# A helical minibinder against a Cuniculiplasma phosphatase domain

A proline at the start of a helix is the landmark of this site on a phosphotyrosine protein phosphatase I domain-containing protein from Cuniculiplasma. The helix also presents leucine, isoleucine and glutamate side chains, and a loop lies at either end.

Target sequence: MNKNRILFLCVENSARSKMAEAYGNHIGLTCKSAGTLPGTSINPLAIEVMEELGIHINLTLPKKMDAEMLQWADMVIIMGCSAEDSCPAPLVAGLKKKMVDWELEDPKGKSLEEVRSIRDQIIKKVGELSSELS

Starting binder, 82 residues: QKITEEDLERLVERFMQLFGPYFKGWTPEEAEEFLREHGKVLVRILMRQEGFESEEIERKADELLERVIKRMKERLEEEARQ

Backbone model:
Amino acid sequence: MNKNRILFLCVENSARSKMAEAYGNHIGLTCKSAGTLPGTSINPLAIEVMEELGIHINLTLPKKMDAEMLQWADMVIIMGCSAEDSCPAPLVAGLKKKMVDWELEDPKGKSLEEVRSIRDQIIKKVGELSSELS
Amino acid sequence: QKITEEDLERLVERFMQLFGPYFKGWTPEEAEEFLREHGKVLVRILMRQEGFESEEIERKADELLERVIKRMKERLEEEARQ
């Protein structure tokens, strides 16, 4: 049983954290995702670029991070929120969790090609994470 | 699992719940263009998540897409009148 439970966080839980969750679970990690101020919809382009690789994002609405998710996680990965007022980094740091901020660009409003590039960065970072944990 | 008319109506409503908010503020023409380019992927994934088999998905995906486009344009036209 894999004991490394990973929580991917961004502000909206509409694209970056959803893609990371999907890929992480696809390669055998145990992943969930959430947002600090969840958006109202999954970004359709994030879904499309993951489907190009045969990877399926679970079609659920963006969801808010809660205490149960934080308790569940062994590690928290922040997708990028250094300029956001809703960034969870200070809260997570106070809870003695392993935390990393990947500082990934927000795909909101970007072209399919730009979203594909962000996807590729996520795949690289999740793959490196998986290698470090094995 | 065979897709019925009731299933199609339910799938349209689910699509609107999941993605309707994404298009808020778009013109109907912008939304239609986007959905014609990207929407077939979305309807296929929705149908798969609802448990339909690949053969049924391929048979009904184009019809579901047209219904979704129609419903999204109607919603956006209503929004524009407010």

All structures and outcomes here were computed, with no assay behind them. In the starting model, the binder's helix 1 lay against the target's loops and its landmark Pro44, while helix 2 ran from Pro44 past Glu48 and Glu51 to Leu59. In each round, a script edited the best binder so far, called the parent, and the result was compared with that parent.

## Helix 1 and the target's loops

Round 1 tried Pro21Gly, and predicted affinity increased. The proline had rested against target Thr40, whereas glycine only grazed Thr40 and Ser41. Binder Leu18 traded its backbone hydrogen bond to target Ser41 for a backbone-to-backbone bond and packing with Ile42, and binder Gln17 reached target Leu61. Removing the rigid ring probably let helix 1 settle differently against the loop. This design became the parent.

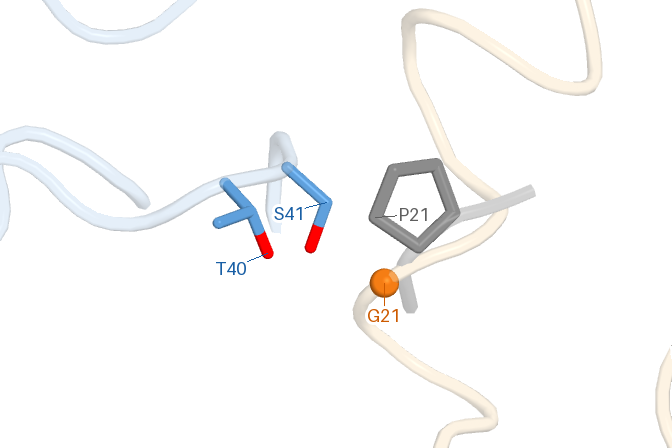
Pro21Gly beside target Thr40 and Ser41, with the old side chain in gray, the new one in orange and target residues in blue. These views use one predicted model apiece and draw its polar contacts as dashes; the description keeps to bonds found in a majority of the models.

With Gln17Met/Ser54Glu in round 2, the modelled interaction got stronger. Methionine kept the contact with target Leu61 and plausibly offered it a more hydrophobic partner. Position 54, in helix 3, had no consistent target contact before or after. In helix 2, His38 gained target Leu112, Ile45 shifted from target Leu59 to Ile47, and Gln49 added a hydrogen bond to the target's Ile57 backbone. Neither edit could be credited separately, and both were carried forward.

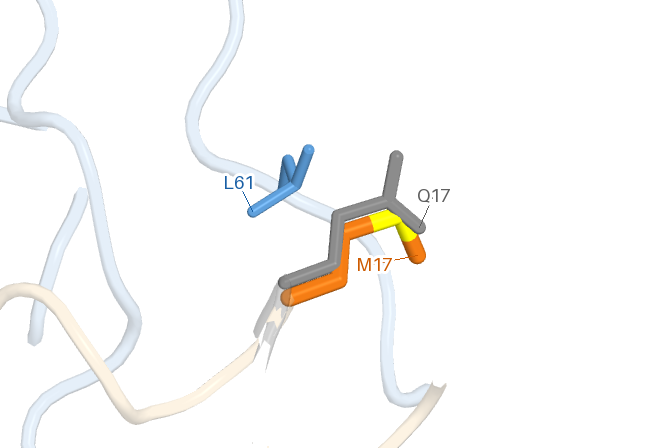
Gln17Met next to target Leu61.

Tyr22Gln, in round 3, was predicted to weaken binding greatly. Tyrosine had packed against target Asn43 and Pro44, with its backbone hydrogen-bonded to Ser41. Glutamine kept those contacts, touched Ile42 and made further hydrogen bonds to Ser41, so the contacts alone did not explain the loss. An aromatic face may cover proline better than a flexible amide does, and new hydrogen bonds must also pay for displacing water.

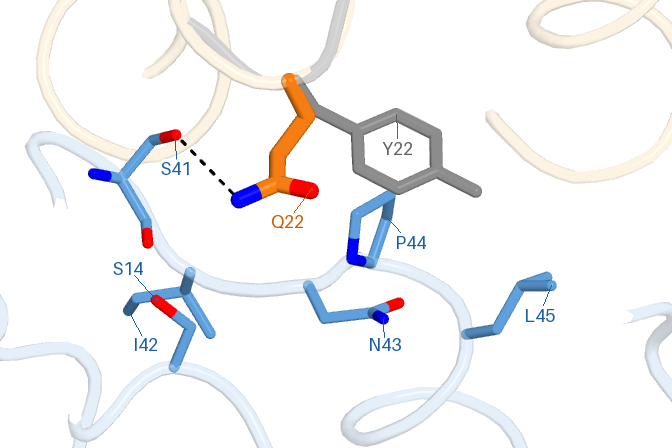
Tyr22Gln with target Ser41, Ile42, Asn43 and Pro44.

Round 4 made Leu18Met, and predicted affinity decreased. Leucine had sat against target Leu59 and Thr60. Methionine kept these contacts and the backbone bond to Ile42, and also packed against Ile42 and Leu61. Binder Val41 gained target Glu48, but binder Met17 lost Leu61. The longer, more flexible side chain may have taken over its neighbour's contact while fitting less snugly itself.

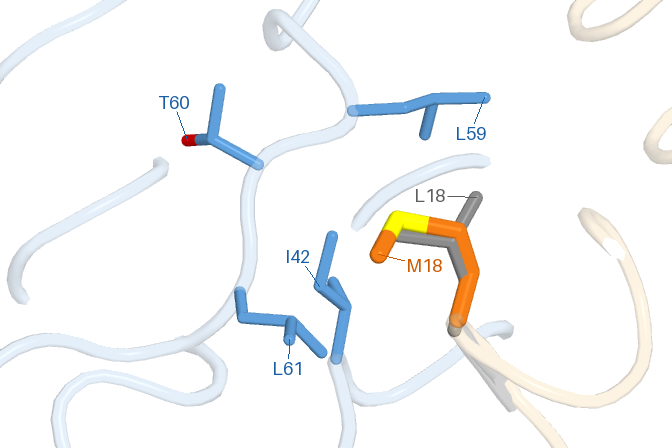
Leu18Met among target Ile42, Leu59, Thr60 and Leu61.

## Around target Pro44 and Ile47

The modelled interaction got weaker with Phe19Leu/Val41Asp in round 5. Phenylalanine had spanned target Ile42, Pro44 and Ile47, but leucine fell short of Ile47. Valine had only brushed target Glu48, and aspartate now placed a negative charge close to that carboxylate. Binder His38 also lost target Leu112. Poorer filling and charge repulsion were both plausible causes.

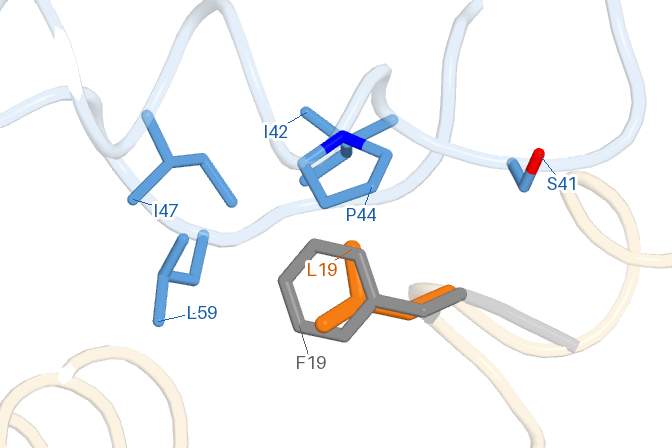
Phe19Leu facing target Ile42, Pro44 and Ile47.

Round 6 combined Phe19Leu/Tyr22Gln, and predicted affinity fell sharply. Leu19 again missed target Ile47, while Gln22 again made extra hydrogen bonds to target Ser41. Binder Met17 lost target Leu61, and binder Leu46 lost target Leu59. Since Tyr22Gln had caused a large drop by itself, this round could not establish what Phe19Leu cost.

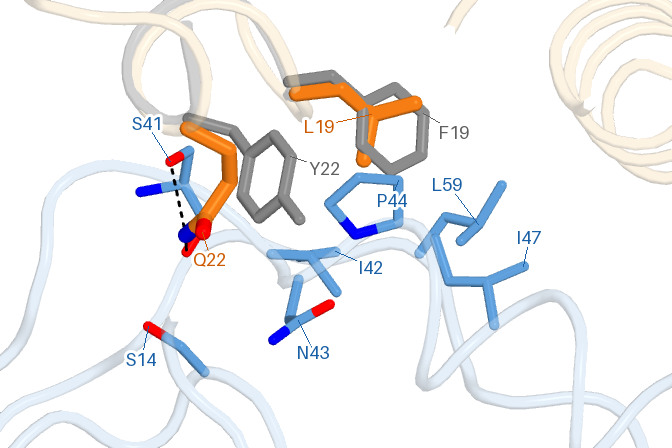
Phe19Leu and Tyr22Gln near target Ser41, Ile42, Asn43, Pro44 and Ile47.

Leu42Val/Gln49Leu followed in round 7 and was predicted to weaken binding substantially. Binder Leu42 had touched both target Pro44 and Ile47, but the shorter valine reached only Pro44. Gln49 had hydrogen-bonded to the target backbone at Ile57 and Leu59. Its replacement still packed on Leu59 but had no amide to make those bonds. Binder Leu18 also lost target Thr60, and His38 lost its packing on target Glu48. Either edit could have been responsible.

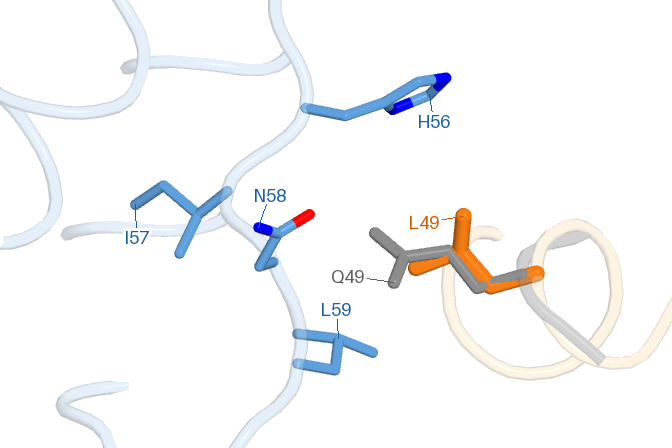
Gln49Leu beside the target loop from His56 to Leu59.

In round 8, Phe19Gly made the modelled interaction far weaker, and the binder could no longer be placed with confidence. Glycine removed the whole side chain that had covered target Ile42, Pro44 and Ile47. That probably left a cavity in the hydrophobic centre of the interface, and may also have loosened helix 1.

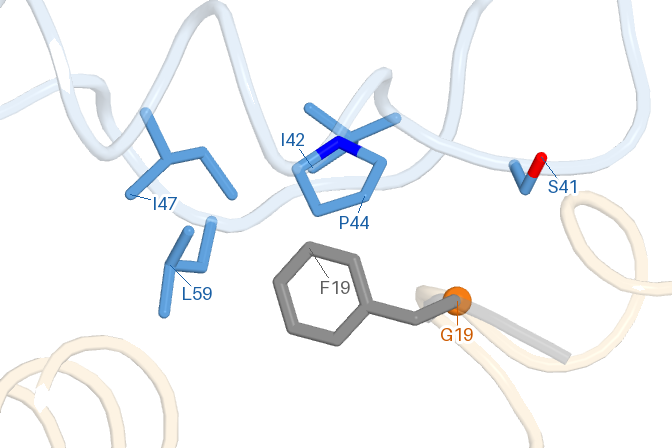
Phe19Gly opposite target Ile42, Pro44 and Ile47.

Round 9 tested Leu42Phe, which brought a large decrease in predicted affinity. Although bigger than leucine, phenylalanine touched only target Pro44 and lost Ile47, just as valine had. Binder Gln49 also lost its bond to the target's Ile57 backbone. The position seemed to need leucine's shape, since both a smaller and a larger hydrophobic side chain had missed the same contact.

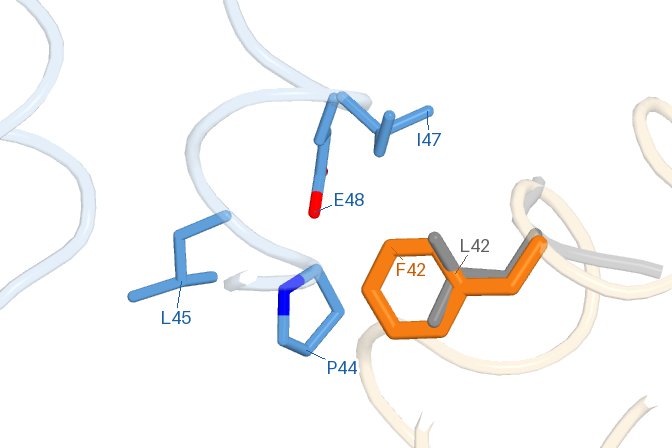
Leu42Phe near target Pro44, Leu45, Ile47 and Glu48.

## The flanks of the site

Phe34Ile/Ile45Thr was predicted to weaken binding markedly in round 10. Phe34 had covered target Pro44 and Leu45, whereas isoleucine made no lasting contact. At binder position 45, threonine kept target Ile47 and Glu51 and added Leu59. Binder Val41 gained target Glu51, while Gln49 lost its bond to the Ile57 backbone. Losing the ring was a likely cause, though a polar threonine among hydrophobic neighbours could also have contributed.

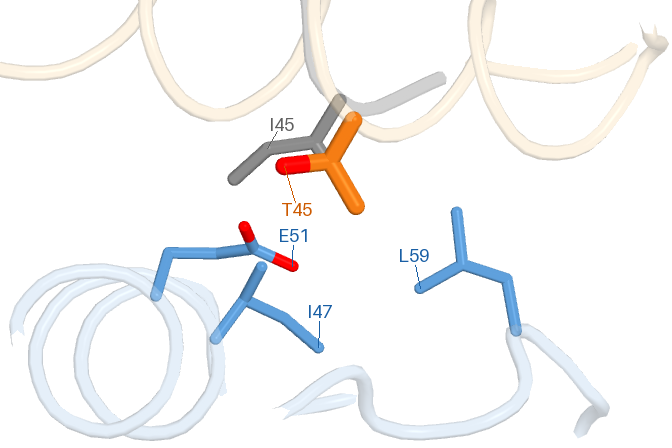
Ile45Thr with target Ile47, Glu51 and Leu59.

Round 11 enlarged the same positions with Phe34Trp/Ile45Tyr, and predicted affinity decreased. Tryptophan retained target Pro44 and Leu45. Tyrosine kept target Ile47 and Glu51, added His56 and Leu59, and hydrogen-bonded to the Ile57 backbone, a bond that binder Gln49 lost. Binder Val41 gained target Glu48, but Leu18 and Leu46 lost target Thr60 and Leu59, respectively. The extra bulk may have displaced useful contacts, although neither edit was isolated.

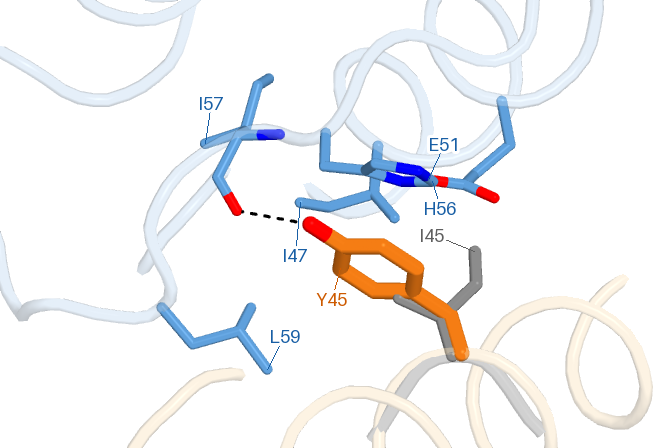
Ile45Tyr among target Ile47, Glu51, His56, Ile57 and Leu59.

Met17Leu, in round 12, left predicted affinity essentially unchanged. Leucine packed against target Leu61 as methionine had, suggesting that this edge of the interface accepted either hydrophobic shape. The parent kept Met17.

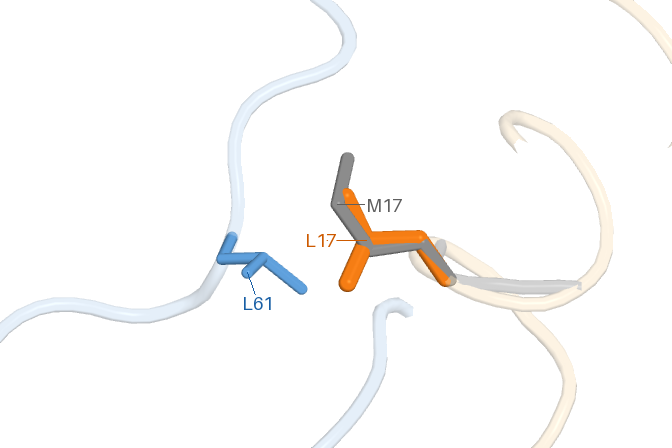
Met17Leu alongside target Leu61.

The modelled interaction got much weaker in round 13, with Gly21Leu/Phe34Val. No reliable binding arrangement emerged, so the new contacts could not be read. In the parent, Gly21 had skimmed target Thr40 and Ser41, and Phe34 had covered target Pro44 and Leu45. Leucine may have crowded the loop, valine may have left the hydrophobic patch uncovered, or both.

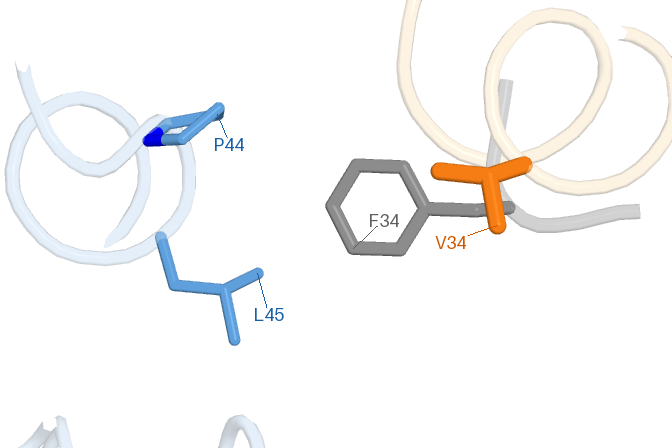
Phe34Val opposite target Pro44 and Leu45.

Round 14 introduced Phe19Arg/Gly21Ala, and predicted affinity dropped steeply, again leaving the binder's position uncertain. Arginine put a charge where phenylalanine had met target Ile42, Pro44 and Ile47, a poor chemical match. Alanine added a methyl group at the position near target Thr40 and Ser41. Because losing Phe19 had been enough to unsettle the complex in round 8, this said little about alanine itself.

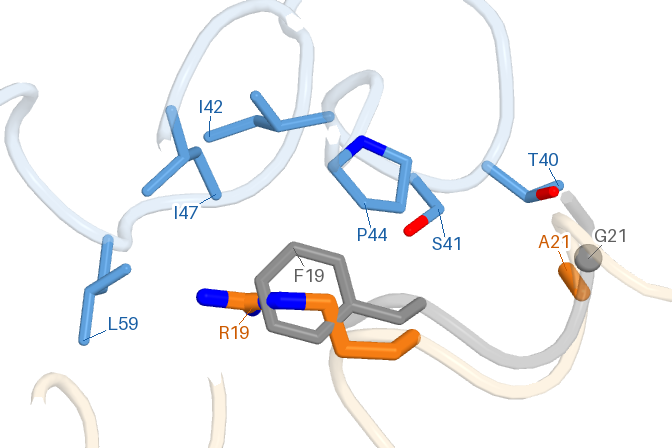
Phe19Arg and Gly21Ala with target Thr40, Ser41, Ile42, Pro44 and Ile47.

## Helix 2 along target Leu45, Glu48 and Glu51

His38Thr was predicted to weaken binding severely in round 15, and the model gave no dependable placement. Histidine had packed against target Leu45, Glu48 and Leu112 while hydrogen-bonding to Glu48. Its ring offered both a flat surface and a polar partner for the carboxylate. Threonine was probably too short to do either job, despite its hydroxyl.

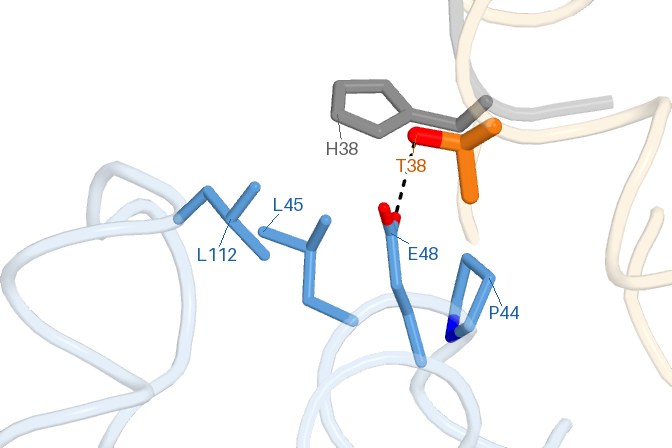
His38Thr near target Leu45, Glu48 and Leu112.

Round 16 made Phe34Asn, and the modelled interaction became far weaker. The small, polar asparagine made no consistent contact where phenylalanine had covered target Pro44 and Leu45. Further along helix 2, His38 lost target Leu112, Ile45 moved from target Ile47 to Leu59, and Gln49 touched target Asn58. As a single edit, this supported the idea that lost coverage at position 34 had also mattered in rounds 10 and 13.

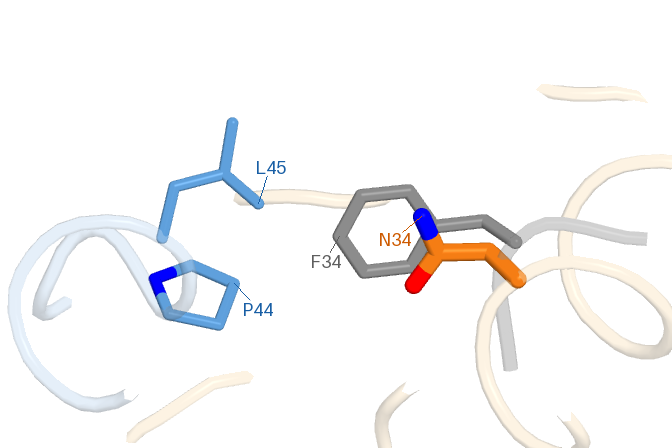
Phe34Asn facing target Pro44 and Leu45.

With Ile45Leu in round 17, predicted affinity increased. Isoleucine had packed against target Ile47 and Glu51. Leucine gave up Ile47, kept Glu51 and reached His56 and Leu59. Binder Val41 now packed against target Glu48 and Glu51, while His38 lost target Leu112. Leucine branches further from the backbone and favors helices, which may have let it meet the loop without tyrosine's bulk. The edit was kept.

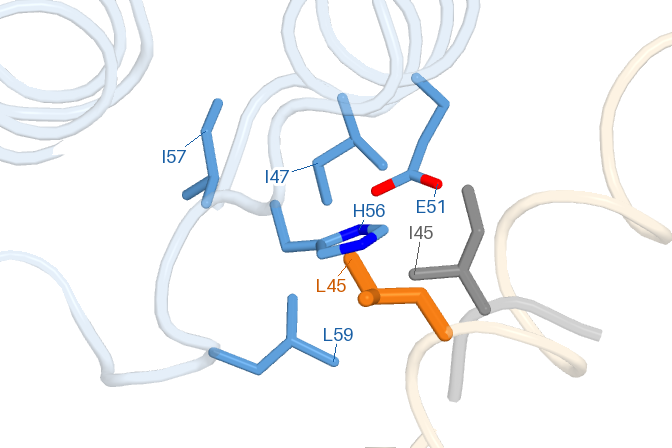
Ile45Leu among target Ile47, Glu51, His56 and Leu59.

## What this target wants from a binder

The best design came from round 17 and carried Gln17Met/Pro21Gly/Ile45Leu/Ser54Glu. Its interface was modelled with confidence, and its predicted affinity was far higher than that of the starting binder.

Final binder: QKITEEDLERLVERFMMLFGGYFKGWTPEEAEEFLREHGKVLVRLLMRQEGFEEEEIERKADELLERVIKRMKERLEEEARQ

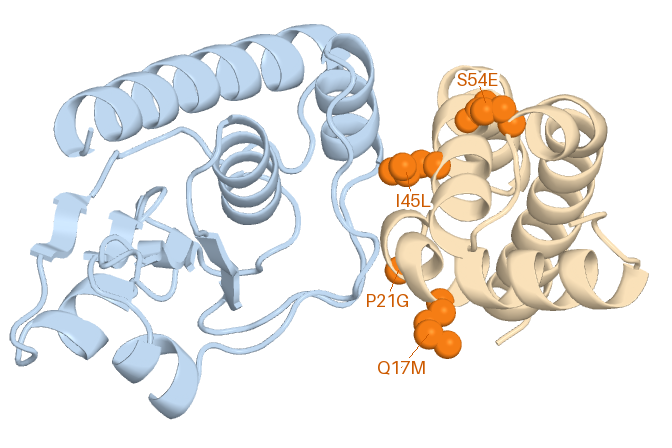
The final complex, with the target in pale blue, the binder in pale orange and side chains that differ from the start as orange spheres.

The predictions favored close hydrophobic packing around target Pro44. On the binder, that meant Phe19 across target Ile42, Pro44 and Ile47, Tyr22 against Asn43 and Pro44, Phe34 over Pro44 and Leu45, and Leu42 against Pro44 and Ile47. Beside this cluster, they favored His38, which combined packing with a hydrogen bond to target Glu48.

Along the target's loops, the models preferred glycine to proline at binder position 21, leucine to methionine at 18, and leucine to isoleucine at 45. Methionine and leucine served equally at 17. Binder Gln49 hydrogen-bonded to the target backbone at Ile57 and Leu59, though it was never edited alone, and no separate benefit was shown for Glu54.

The predictions argued against replacing the rings at binder positions 19, 22, 34 and 38 with small or polar residues, and against phenylalanine at 42. More tentatively, because the evidence came from paired edits, they disfavored an acid near target Glu48, a charge at binder position 19 and a bulky side chain at 21. Several designs gained contacts yet were predicted to bind more weakly, so fit and matching chemistry were better guides than touching more of the target.